# Side-chain replacements in a minibinder against BAMEG_4721

The target was the UPF0758 protein BAMEG_4721 from Bacillus anthracis.

Target sequence: MNGIRDVVKEEQPRERLLLEGAGSLSNRELLAVLLRTGSKEESVLKLSDKILHHFDGLRMLKDATLEELVSIHGVGVAKATQLIAAFELGRRMVRLEYQNRYSIRSPEDCATYMMEEMRFLQQEHFVCLYLNTKNQVIHRQTIFIGSLNSSIVHPREVFKEAFRRAAASIICLHNHPSGDPAPSREDIEVTKRLVECGRIIGIEVLDHIIIGDHKFVSLKEKGHI

Starting binder: MSEEERREYYASLFRRIYDNPEYIKQLSEGELEGVARLMRDPDYLLRVVPEIKPDDIYDVMAMVAVEFALVVDAKDNQ

All structures, and every judgment that a change strengthened, weakened or preserved binding, were computed rather than measured.

Variant 1. The starting binder served as the first template. Its D43, in helix 4, formed a salt bridge with target R59. When D43A was modeled, it appeared to leave binding unaffected. Alanine made no steady contact, and the binder shifted, bringing its M39 and R40 against target I201 and G202. The bridge was probably dispensable or offset by these contacts. The template stayed as it was.

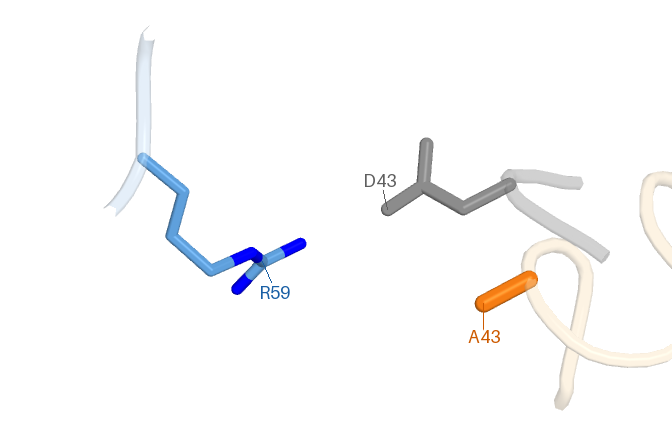
Binder replacement D43A is shown near target R59, with the old side chain gray, the new one orange and the target residue blue. Only one of the repeated predictions is pictured each time, with dashes for its possible hydrogen bonds; only those that persist from model to model count as bonds in the text.

Variant 2. Binder A65, in helix 5, rested against target F163 and I201. In silico, A65L raised affinity greatly. Leucine kept both partners and also reached target F159, C197 and I200, suggesting that it filled a hydrophobic hollow that a methyl group had left largely empty. As the pose adjusted, binder R40 gained a hydrogen bond to the backbone of target I201, while binder D55 lost its salt bridge to target R164. This variant became the template.

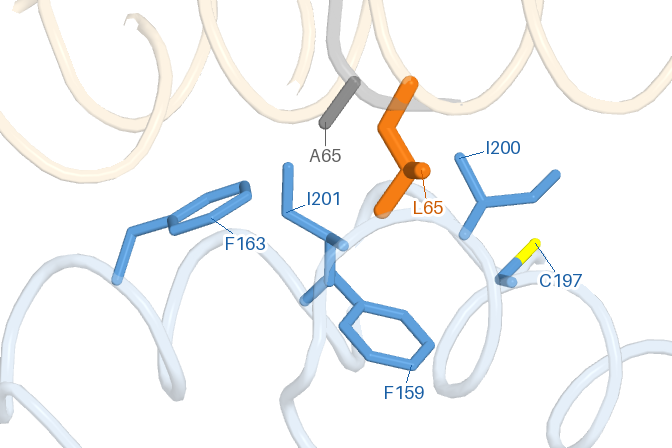
Binder replacement A65L is shown with target F159, F163, C197, I200 and I201.

Variant 3. Here A36V was examined, at a helix 3 alanine that only grazed target I200 and I201. Predicted binding was sharply diminished, and the template was retained. The binder could not be placed reliably, so no new contacts could be assigned. Possibly the β-branched valine was too bulky for this spot, or suited the helix less well than alanine.

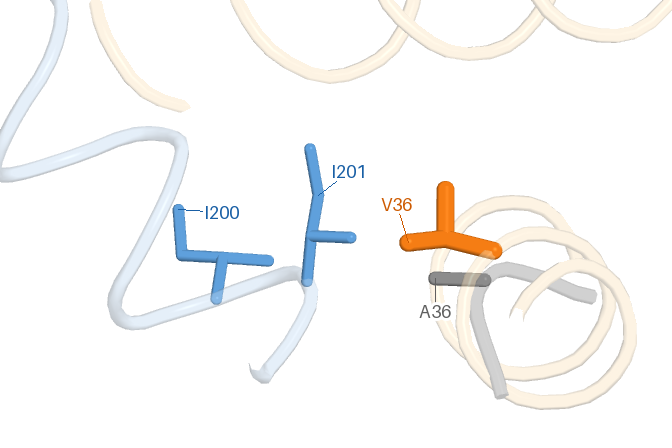
Binder replacement A36V is shown near target I200 and I201, with the old binder laid onto the new pose.

Variant 4. Binder Y58, in helix 5, lay against target K160, F163 and R164. The replacement modeled was Y58W, and it appeared to impair binding severely. No trustworthy arrangement of the complex emerged. Although both side chains are aromatic, the broader indole may not have fitted where the tyrosine ring had lain. Tyrosine was kept.

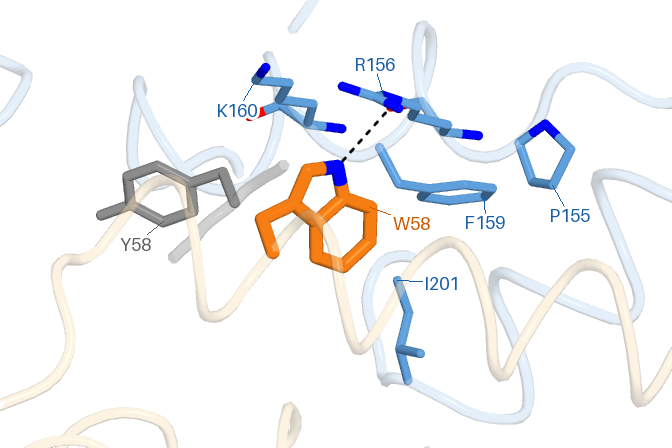
Binder replacement Y58W is shown with target P155, R156, F159, K160 and I201, the old binder superimposed on the new pose.

Variant 5. Binder L70, in helix 5, had no lasting contact with the target. By computation, L70D raised affinity slightly. The aspartate formed a salt bridge with target R193, so the gain plausibly came from putting a complementary charge where leucine had found no partner. The replacement joined A65L in the template.

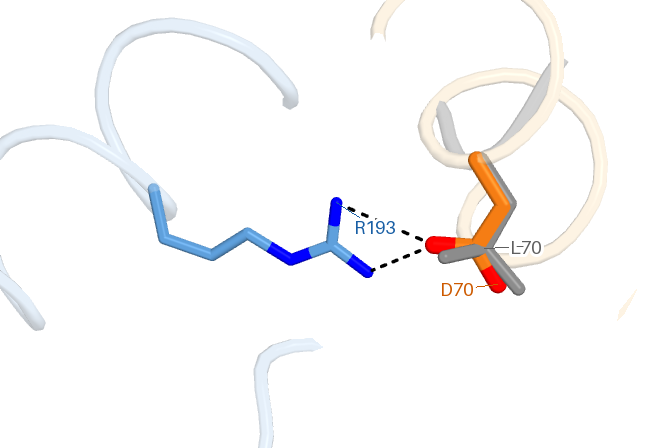
Binder replacement L70D is shown with target R193, the old binder overlaid on the new pose.

Variant 6. This variant carried D73L, at a helix 5 aspartate that made no steady target contact in the template. Predicted binding was diminished, and the replacement was dropped. Leucine did touch target R193 and E196, and binder D43 and R47 found new partners, but binder R40 lost its hold on target I201, G202 and I203. A nonpolar side chain may have been a poor match for two charged neighbors, although the contacts alone did not settle the cause.

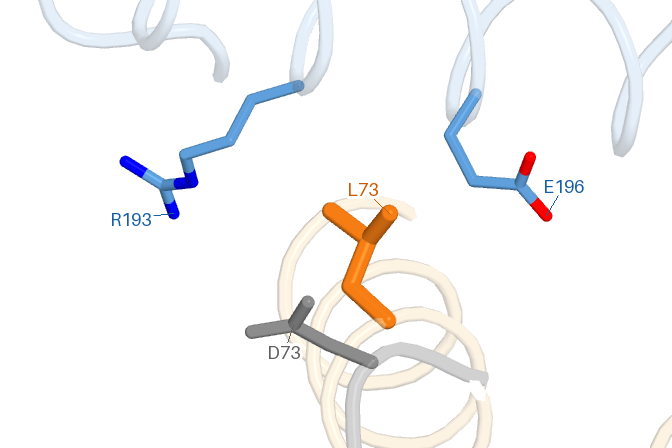
Binder replacement D73L is shown beside target R193 and E196.

Variant 7. Binder F68, in helix 5, leaned on target I200. Once modeled, F68V appeared to leave binding about the same, and the template stood. Valine still reached I200, suggesting that this contact did not require an aromatic ring. Binder R40 lost the same contacts as in variant 6, which made their loss alone an unlikely explanation for that earlier decline.

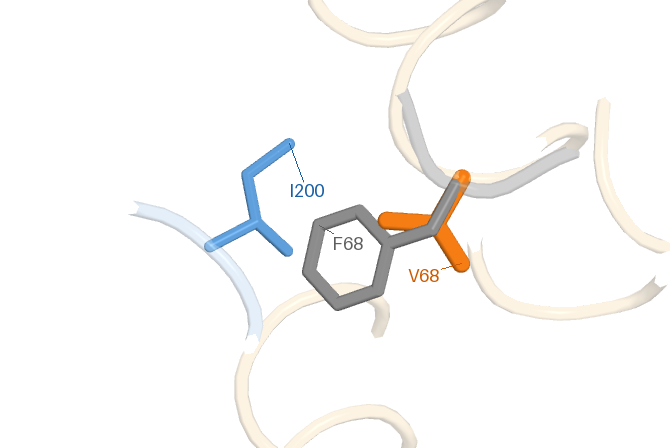
Binder replacement F68V is shown with target I200.

Variant 8. Binder M63, in helix 5, lay along target R156. In silico, M63S did not appreciably alter affinity. Serine formed a hydrogen bond to the same arginine, and binder D59 and D73 gained salt bridges to target K160 and R193, respectively, while binder A62 lost touch with target F159. The polar gains seemed roughly to balance the lost packing. Methionine remained in the template.

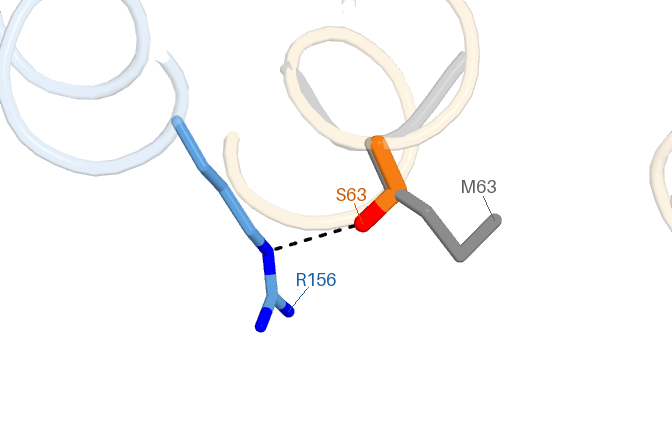
Binder replacement M63S is shown next to target R156.

Variant 9. Here F68L was examined, again replacing the binder phenylalanine that touched target I200. Predicted binding was slightly enhanced. Leucine met the same residue, so the contacts did not explain the difference. It may have fitted against the isoleucine a little better than either the rigid ring or the shorter valine. F68L was carried forward in the template.

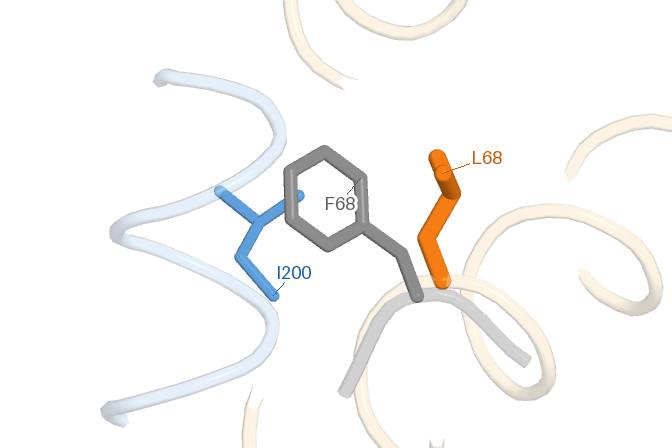
Binder replacement F68L is shown alongside target I200.

Variant 10. Binder L65 sat among target F159, F163, C197, I200 and I201. The change modeled was L65F, which appeared to weaken binding greatly and left the binder without a dependable placement. Together with variant 2, this suggested a hollow of limited size, underfilled by alanine, matched by leucine and unable to accommodate a phenyl ring. Leucine was retained.

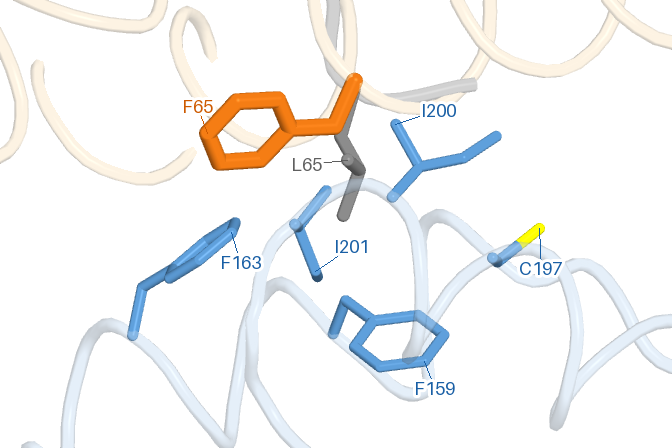
Binder replacement L65F is shown with target F159, F163, C197, I200 and I201.

Variant 11. Binder P54, early in helix 5, touched target S24, L25 and S26. By computation, P54M lowered affinity markedly, and it was not adopted. Methionine found no steady partner and the binder moved. Its E29 and E33 met target I200, but its M39 and R40 lost contacts with target I201, and its D59 lost the salt bridge to target R156. The long side chain probably could not be housed where the compact proline had approached the target.

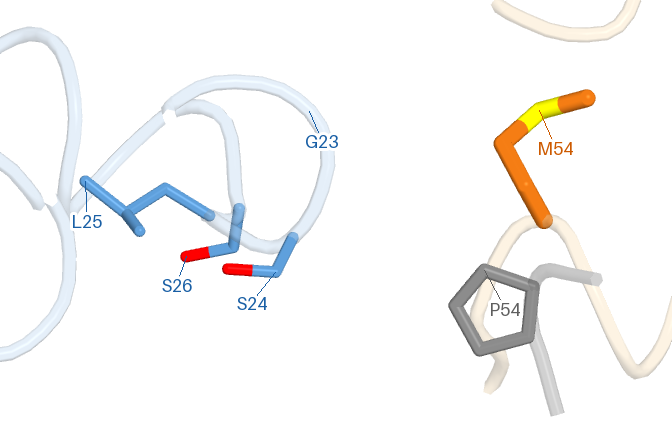
Binder replacement P54M is shown near target G23, S24, L25 and S26.

Variant 12. Next examined was M61F, at a helix 5 methionine that rested on target F163. Predicted binding was diminished, so the template was unchanged. Phenylalanine still touched F163, but the pose shifted, with the same losses at binder M39, R40 and D59 as in variant 11. Binder E29 gained a salt bridge to target R199 while nearing the like charge of target E196. The stiff ring may have displaced the binder where flexible methionine had adapted.

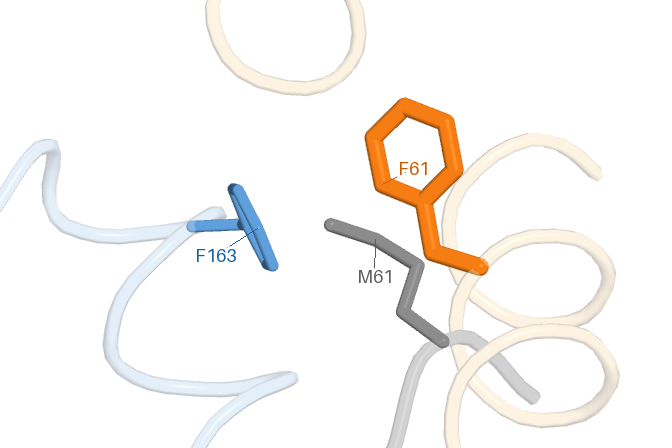
Binder replacement M61F is shown with target F163.

Variant 13. Binder V72, in helix 5, made a nonpolar contact with target I200. In the model, V72D appeared to impair binding severely, and no reliable pose was obtained. A carboxylate would presumably have been costly to dehydrate against isoleucine, and nearby target E196 may have repelled it. Valine stayed in the template.

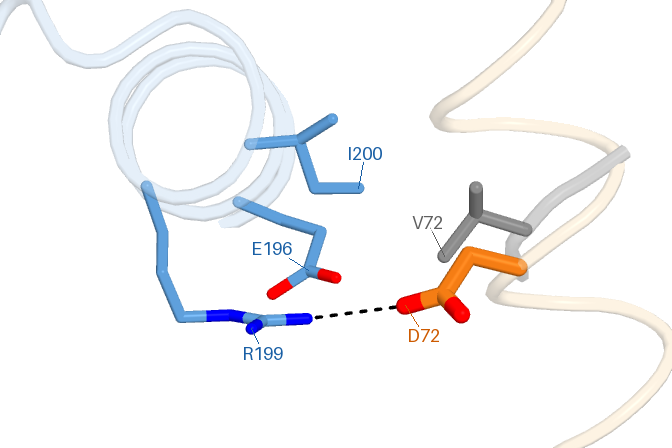
Binder replacement V72D is shown with target E196, R199 and I200.

Variant 14. Binder R40, in helix 3, formed hydrogen bonds to the backbone of target I201 and G202 and lay against I201 and I203. In silico, R40K left affinity essentially unaltered, although lysine merely brushed I201. As in variant 7, the arginine's contacts seemed to contribute little, though the loss of like-charge approaches by binder D59 and D76 may have compensated. The replacement was not carried forward.

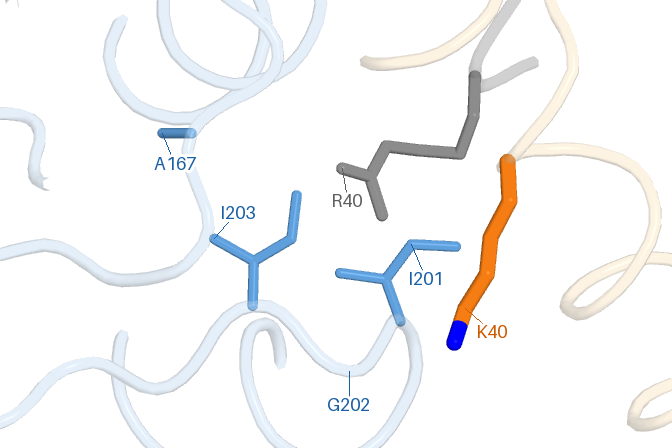
Binder replacement R40K is shown near target A167, I201, G202 and I203.

Variant 15. Here P54A was examined, at the binder proline that adjoined target S24, L25 and S26. Predicted binding was about the same, and proline was kept. The alanine backbone formed a hydrogen bond with that of target S24. Elsewhere, binder R40 moved a hydrogen bond from target I201 to I200, and binder L65 lost contact with target F163. Set beside P54M, the result suggested that small size mattered more than the proline ring itself.

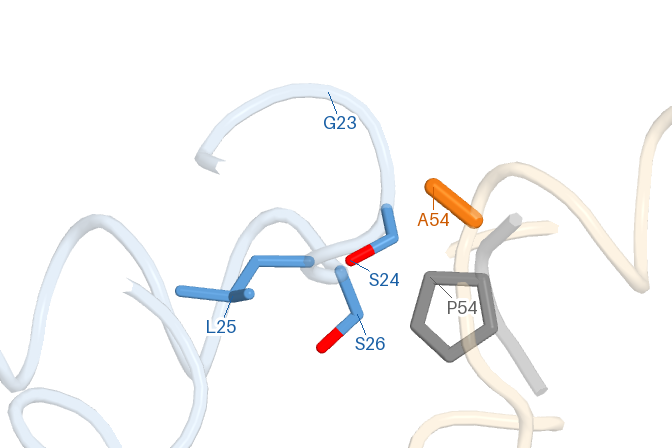
Binder replacement P54A is shown with target G23, S24, L25 and S26.

The best design of the series was variant 9, which carried A65L+F68L+L70D. It had a confidently modeled interface and was predicted to bind far better than the starting binder.

Final sequence: MSEEERREYYASLFRRIYDNPEYIKQLSEGELEGVARLMRDPDYLLRVVPEIKPDDIYDVMAMVLVELADVVDAKDNQ

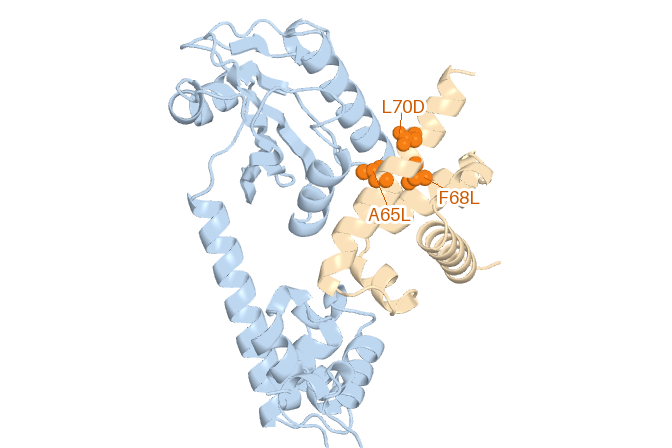
The whole final complex is shown with the target pale blue, the binder pale orange and the side chains that differ from the start as orange spheres.

For this target, the predictions favor a helix that presents closely fitted nonpolar side chains to the patch formed by target F159, F163, C197, I200 and I201. Leucine at binder position 65 gave the largest predicted gain. Around it, the preferred binder residues are tyrosine at 58, flexible methionine at 61, nonpolar valine at 72 and, by a small margin, leucine at 68. Binder A62 and V66 also line the interface but were not varied. Toward the edges, the predictions favor a compact residue at binder position 54 and, modestly, an aspartate at 70 facing target R193, while binder positions 40, 43 and 63 tolerated the replacements tried. They disfavor extra bulk at binder positions 36, 54, 58 and 61, an aromatic ring at 65, a negative charge at 72 and leucine at 73.